# Side-chain swaps in a nanobody against a Clostridioides helix-turn-helix protein

A phenylalanine on one helix of the target, a helix-turn-helix protein from Clostridioides, lay at the centre of the binding site. The CDR1 and CDR3 loops of a 124-residue nanobody gathered around its ring.

Target sequence: MKKNKLSVLREENGLTKTDVAIFLNMTPSGITGIERSTKISLDKAIKLSEIYSVSIYDIFNASREFMEA

Starting nanobody: QVQLVESGGGLVQAGGSLRLSCAASGRTSDIDNMGWFRRAPGKEREFVATIDWSDGSTFYTDSVKGRFTISRDHAKNTVSLQMNSLRPEDTAVYYCAAATLERTGGRPRLVIYWGQGTRVTVSA

Structure prediction before any mutation:
């Protein structure tokens, strides 16, 4: 599946997948999965909104916006 | 700033046990999550286990489930990894990591701190 815009938010904040994985209590490959699907749990979205400095609404929108690769 | 010091590595026979410890010092109030990673010879660093610092929820890579237990001690700012039923493929340098949210100017910034690593060798 194509990458969604969560990958852009992560890179704009200077964070690696490993950085985010440690914070979210998951594997780096799990971060890849989140960035390639529309599925993200509320608790993870809340945590991402904090470290990406955007609203939780922006997180869910970014999760549903896919990049043309 | 957070400093992490690991201990407890060593040589053990297959089927044996070891307990790793990681003591955090410095601005430990900013810690949100801690965990363990490992690097086997010739391989990339891989995830082993994490623990949410506030609620104690844990997550493990599949290969260690049922054998390894991560735990925390808030009073000592310590995370531990109890490793049972060790196998030769568990041989690696084990690294402690801490995820912190640092609020400079009121905006949170995620910073990851790493320990120096402790070597675990499991002989057949």
């Amino acid at each position: 599946m194509k990458k969604n815009k969560l990958s852009v938010l992560r890179e704009e904040n200077g964070l690696t997948k490993t950085d985010v994985a440690i914070f979210l209590n998951m594997t780096p490959s799990g971060i890849t999965g989140i960035e390639r699907s529309t599925k993200i749990s509320l608790d993870k979205a809340i945590k991402l909104s904090e470290i990406y400095s955007v609203s939780i609404y922006d997180i869910f929108n970014a999760s549903r916006e896919f990049m043309e690769a | 700033q957070v400093q992490l010091v690991e201990s407890g590595g060593g040589l053990v026979q297959a089927g044996g046990s070891l307990r790793l410890s990681c003591a955090a010092s410095g601005r430990t109030s900013d810690i949100d999550n801690m965990g363990w990673f490992r690097r086997a010879p010739g391989k990339e660093r891989e995830f082993v286990a994490t623990i949410d610092w506030s609620d104690g929820s844990t997550f493990y890579t599949d290969s260690v489930k049922g054998r390894f237990t991560i735990s925390r001690d808030h009073a000592k700012n310590t995370v531990s990894l109890q490793m049972n039923s060790l196998r030769p493929e568990d041989t690696a340098v084990y690294y402690c990591a801490a995820a912190t949210l640092e609020r400079t100017g009121g905006r949170p910034r995620l910073v990851i701190y790493w320990g120096q690593g402790t070597r675990v060798t499991v002989s057949a």

All structures and binding changes described here were predicted by computation, not observed in experiments. Numbering is sequential along each chain and follows no antibody scheme.

Beside this phenylalanine, F23, the same target helix presented T18, D19 and I22. The target's N25 lay in the following loop, and its K47, E50 and I51 in another helix. Every swap was made in the binder, and each variant was compared with the best design so far.

## The helix bearing F23 and its surroundings

The N33E/T58Q variant was predicted to bind less strongly than the starting design. Binder N33, in CDR1, had rested against target I22 and F23, while T58 in CDR2 had only grazed target N25. The variant could not be placed with confidence. A charge beside two hydrophobic side chains may have been costly, but the swaps were not separated.

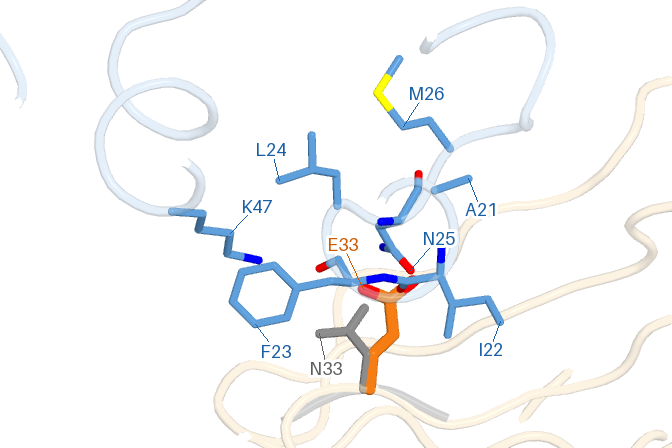
N33E overlaid on the earlier pose near target I22 and F23, with the old side chain gray, the new one orange and target residues blue. Only one of the repeated predictions is pictured each time, with dashes for its possible hydrogen bonds; the text follows the consensus of the predictions, so the two can differ.

According to the prediction, A99G/L110V made the binder worse at holding the target. In CDR3, A99 had touched target I22 and F23, and L110 had nestled among target L15, D19, F23 and I51. No reliable pose emerged. Both swaps removed nonpolar carbon, which plausibly loosened the packing around the ring.

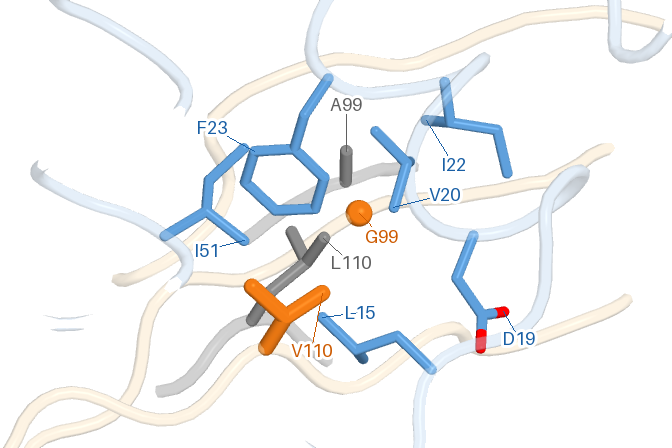
A99G and L110V with target L15, D19, I22, F23 and I51.

Bearing L110W, the binder was expected to bind far less strongly. Leucine had fitted between target L15, D19, F23 and I51, whereas the position of the tryptophan remained uncertain. Although also hydrophobic, its rigid double ring was probably too large for that space.

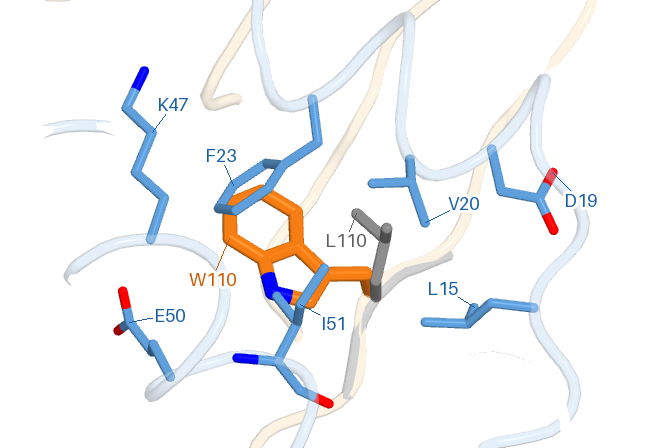
L110W overlaid on the earlier pose among target L15, D19, F23 and I51.

N33A/I112L greatly reduced modelled engagement of the target. Binder I112, in CDR3, had lain against target D19 and I22, and N33 against target I22 and F23. The new contacts could not be assigned. Either the loss of the amide or the shift of the branch point from isoleucine to leucine could have disturbed the fit.

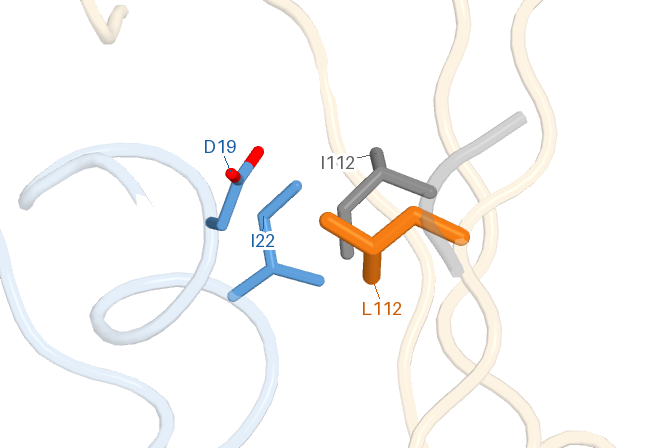
I112L beside target D19 and I22.

For I112Y, computed binding was much weaker than for the best design so far. The isoleucine's packing against target D19 and I22 gave way to no dependable arrangement. A long aromatic side chain may not have fitted so close to the helix.

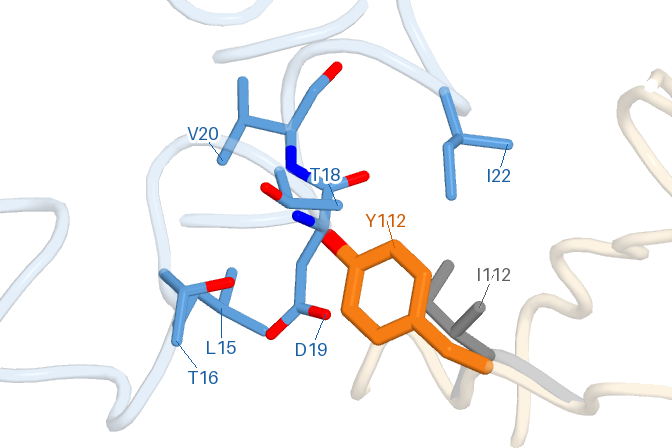
I112Y superimposed on the earlier pose near target T18, D19 and I22.

The prediction for N33F/T58H was a far poorer hold on the target. Phenylalanine might seem a natural partner for target I22 and F23, which N33 had touched, yet the complex was left poorly defined. Crowding was one possible cause, although the histidine, replacing a marginal contact with target N25, could also have contributed.

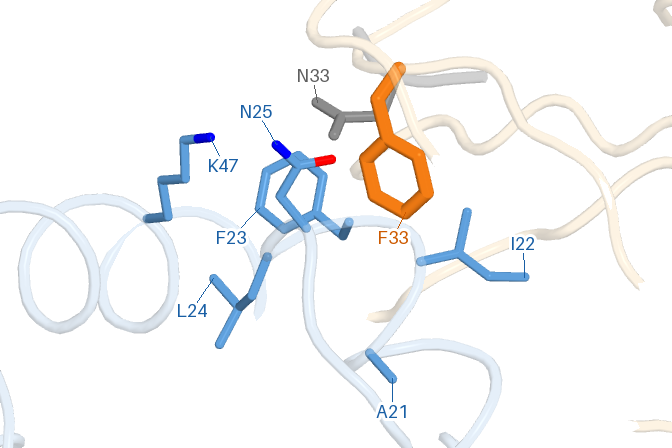
N33F on the earlier pose beside target I22, F23 and N25.

With I112R, the binder was predicted to bind much less strongly. Arginine could in principle pair with target D19, which the isoleucine had contacted along with I22, but no trustworthy pose supported such a salt bridge. Its length may have outweighed any benefit of complementary charge.

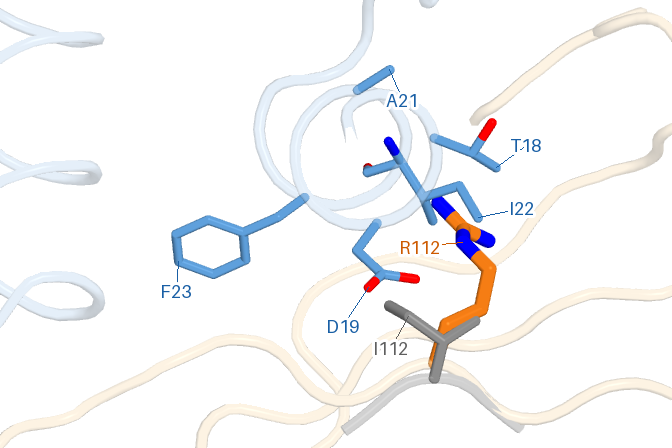
I112R overlaid on the earlier pose near target T18, D19 and I22.

Modelled engagement fell steeply with N33T/I112F. Both original residues had leaned on target I22, one from CDR1 and the other from CDR3, and neither replacement could be located reliably. The result resembled that of tyrosine at binder position 112, though the ring could not be blamed alone.

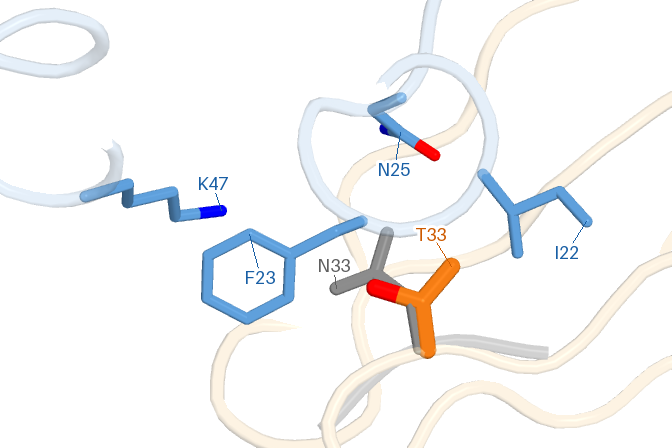
N33T on the earlier pose next to target I22 and F23.

The N33W variant was computed to bind far more weakly than the best design so far. The asparagine's contacts with target I22 and F23 had no clear counterpart in the variant. Because this swap came alone, it suggested more directly that the position had little room for a bulky ring.

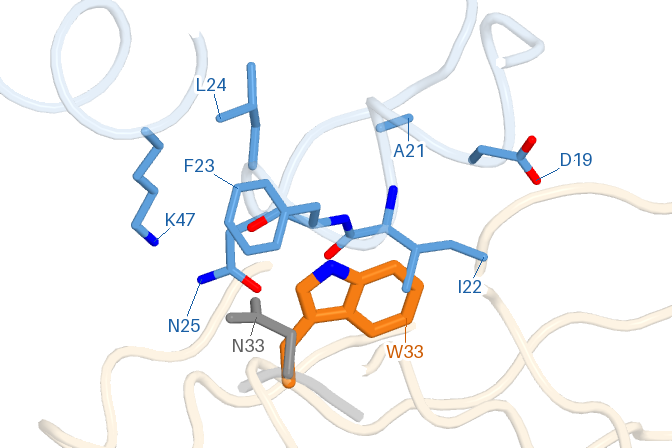
N33W superimposed on the earlier pose near target I22, F23 and N25.

According to the prediction, N33L/S57V left the binder much worse at holding the target. Leucine removed the polar amide beside target I22 and F23 with little change in size. In CDR2, S57 had made a backbone hydrogen bond to target N25, which valine could have disturbed indirectly by reshaping the loop. Without a credible pose, neither explanation could be preferred.

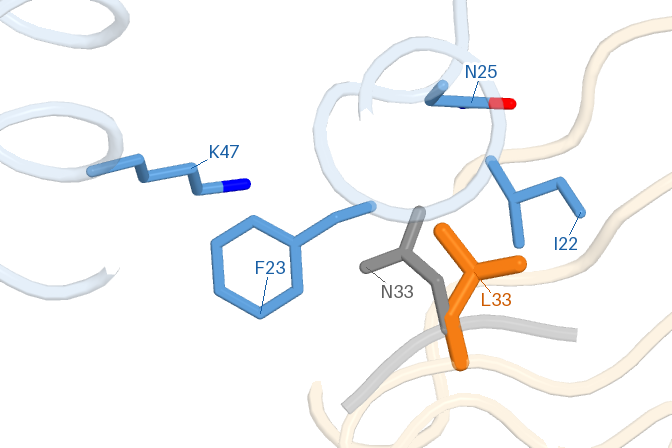
N33L with target I22, F23, N25 and K47.

Carrying I112M, the binder was expected to bind far less tightly. Methionine kept the hydrophobic character of the residue facing target D19 and I22, but its own contacts were unresolved. Hydrophobicity alone thus seemed insufficient, and a compact shape branched at the beta carbon may have mattered more.

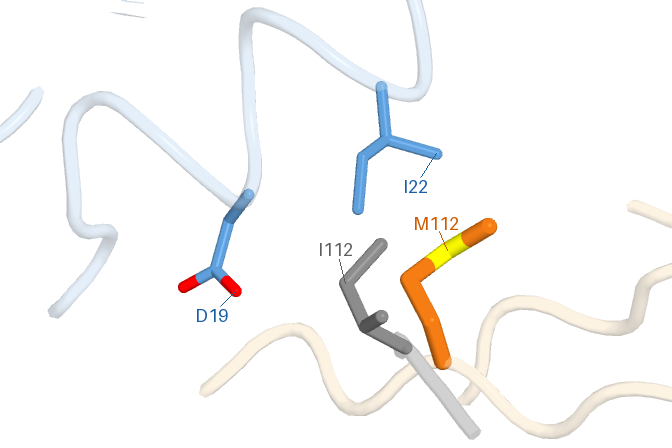
I112M beside target D19 and I22.

The computed effect of A99T/R103K was a large drop in engagement. A99 had sat against target I22 and F23, and R103, also in CDR3, had formed a salt bridge with target E50. The variant's binding geometry was uncertain. Threonine may have crowded the helix, while lysine kept the charge but altered its reach.

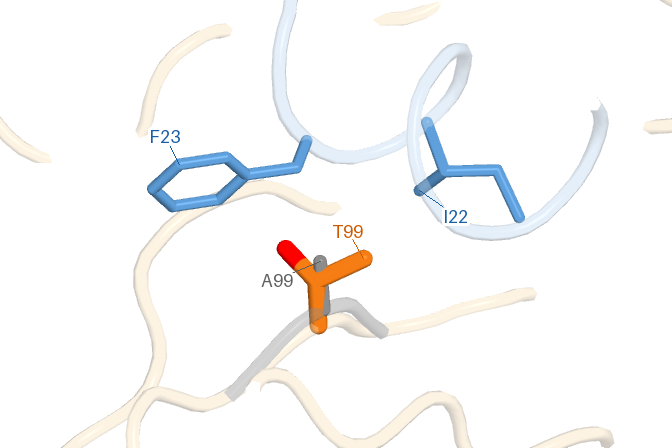
A99T overlaid on the earlier pose against target I22 and F23.

## The surface between F23 and E50

Predicted binding of L101D was much weaker than that of the best design so far, which was still the starting nanobody. L101 in CDR3 had packed against target F23 and E50. The aspartate could not be positioned reliably, but it probably gave up nonpolar contact with the ring while bringing a negative charge near the glutamate.

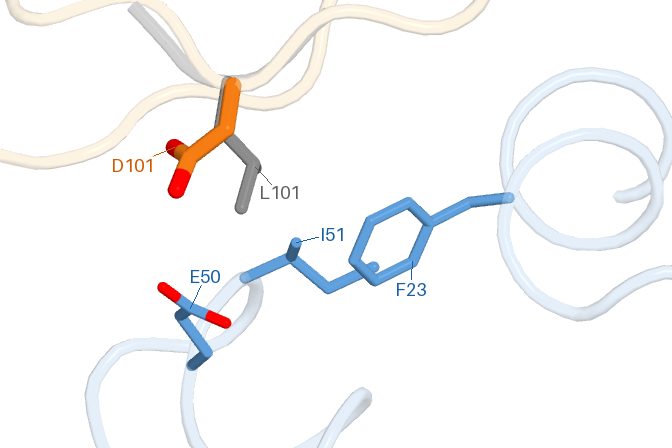
L101D on the earlier pose near target F23, E50 and I51.

In the prediction, P108V made the binder better at holding the target, and the swap was carried forward. Both proline and valine at this CDR3 position rested on target E50, so the contacts did not explain the gain. Release from proline's backbone constraint may have let the loop settle more favorably.

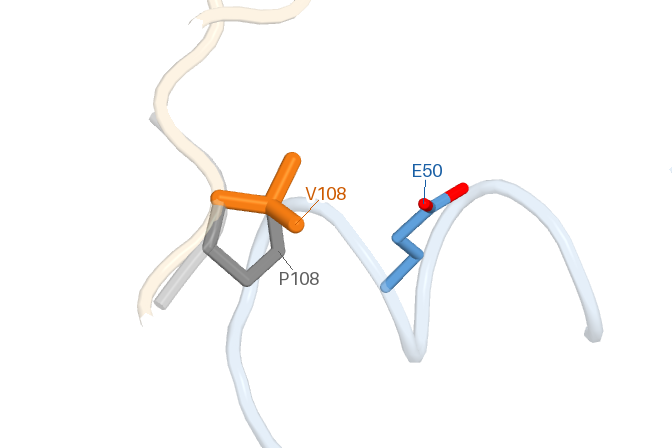
P108V beside target E50.

With D32A/R103I added, the binder was predicted to bind far more strongly, and both swaps were kept. In CDR1, A32 touched target F23 as D32 had done. In CDR3, I103 lost the arginine's salt bridge to target E50 and made no lasting contact with the target. Removing a carboxylate from beside the aromatic ring may have lowered the cost of shedding water, but neither swap was tested alone. The salt bridge was evidently dispensable in this combination.

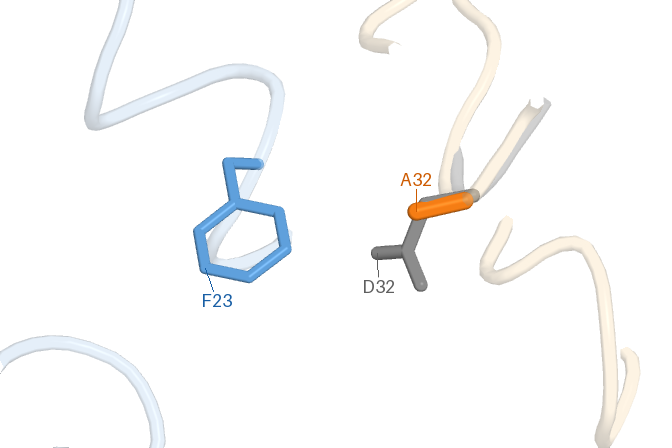
D32A next to target F23.

N33G/L110Y sharply reduced modelled engagement relative to the best design so far. In that design, N33 both packed against target I22 and F23 and hydrogen-bonded to the I22 backbone, while L110 still lay among target L15, D19, F23 and I51. The variant yielded no convincing pose. Glycine could not supply a side-chain hydrogen bond, and tyrosine may have overfilled the leucine's space, as suspected for tryptophan.

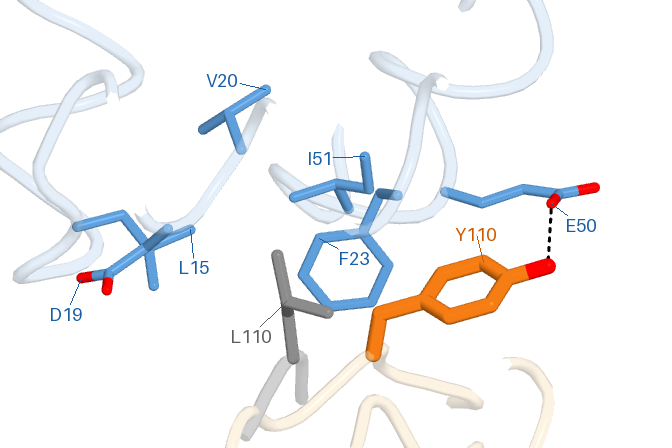
L110Y among target L15, D19, F23 and I51.

The V108P variant, which restored the proline, was computed to bind less strongly, so valine stayed. Contact with target E50 again persisted with either residue and offered no explanation. The preference for valine therefore held both with and without D32A/R103I.

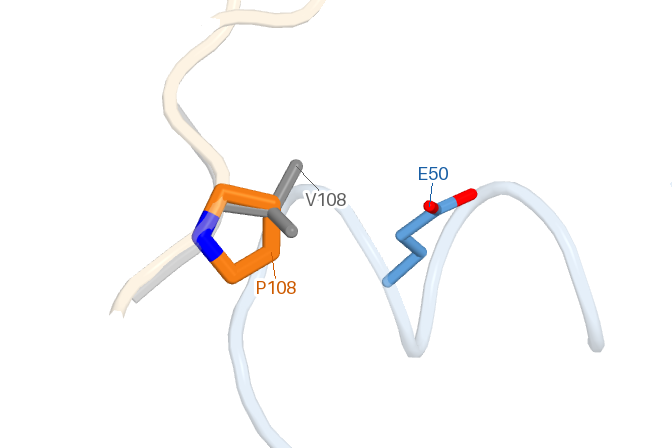
V108P beside target E50.

## Polar side chains at N25 and D19

According to the prediction, T50V made the binder far worse at holding the target. T50 in CDR2 had packed against target N25 and formed a hydrogen bond with it, whereas the valine variant had no well-defined placement. Valine has nearly the shape of threonine, with a methyl in place of the hydroxyl, so loss of the hydrogen bond was the likeliest cause.

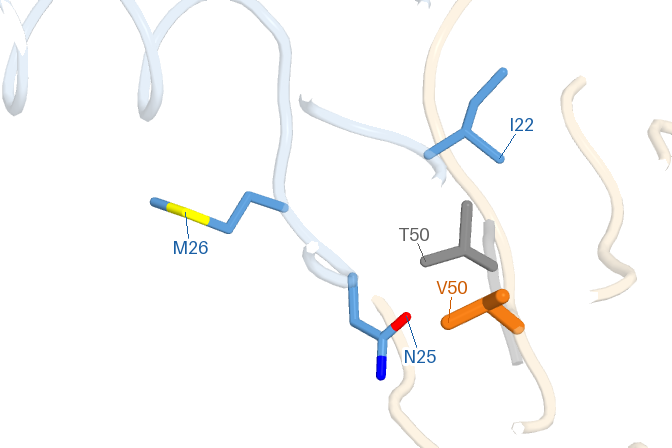
T50V with target I22, N25 and M26.

Bearing I112T, the binder was expected to bind more strongly, and the swap was retained. Isoleucine's packing against target D19 and I22 was replaced by a hydrogen bond to D19, and binder T50 gained a contact with target I22. Threonine preserved the beta branch that the other replacements here had lacked, and its hydroxyl probably suited the carboxylate better than a hydrocarbon did.

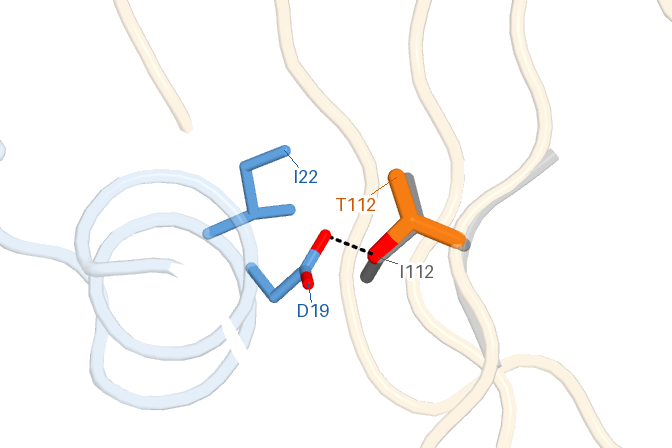
I112T beside target D19 and I22.

## The whole interface

The best design overall carried D32A/R103I/P108V/I112T. It was predicted to bind far more strongly than the starting nanobody, and its interface was modelled with confidence.

Final sequence: QVQLVESGGGLVQAGGSLRLSCAASGRTSDIANMGWFRRAPGKEREFVATIDWSDGSTFYTDSVKGRFTISRDHAKNTVSLQMNSLRPEDTAVYYCAAATLEITGGRVRLVTYWGQGTRVTVSA

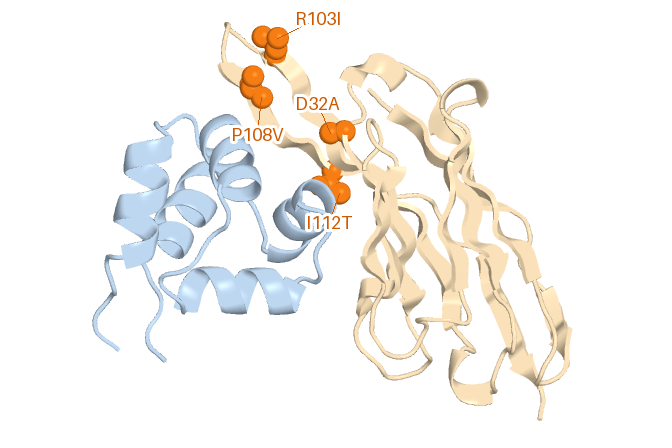
The final complex, with the target pale blue, the binder pale orange and the side chains that differ from the start as orange spheres.

The predictions favored closely fitted, mostly nonpolar side chains around target I22 and F23. Binder A32, A99, L101 and L110 surrounded the ring, together with N33, whose small amide hydrogen-bonded to the target backbone at both residues. Every variant that replaced N33 fared worse, although only tryptophan was tested alone. Framework F37 and W114 covered target T18 and I22, F47 and F59 lay along the target's loop, and D52 paired with target K47, but none of these was varied.

At the target's polar residues, the predictions favored short hydrogen-bonding partners, with threonine at binder position 50 for N25 and at 112 for D19. Near target E50 they preferred valine to proline at binder position 108, and they favored the uncharged A32 and I103 as a pair, even at the cost of a salt bridge. They argued against bulky rings at binder positions 33, 110 and 112, long flexible side chains at 112, an aspartate at 101 and loss of the hydroxyl at 50.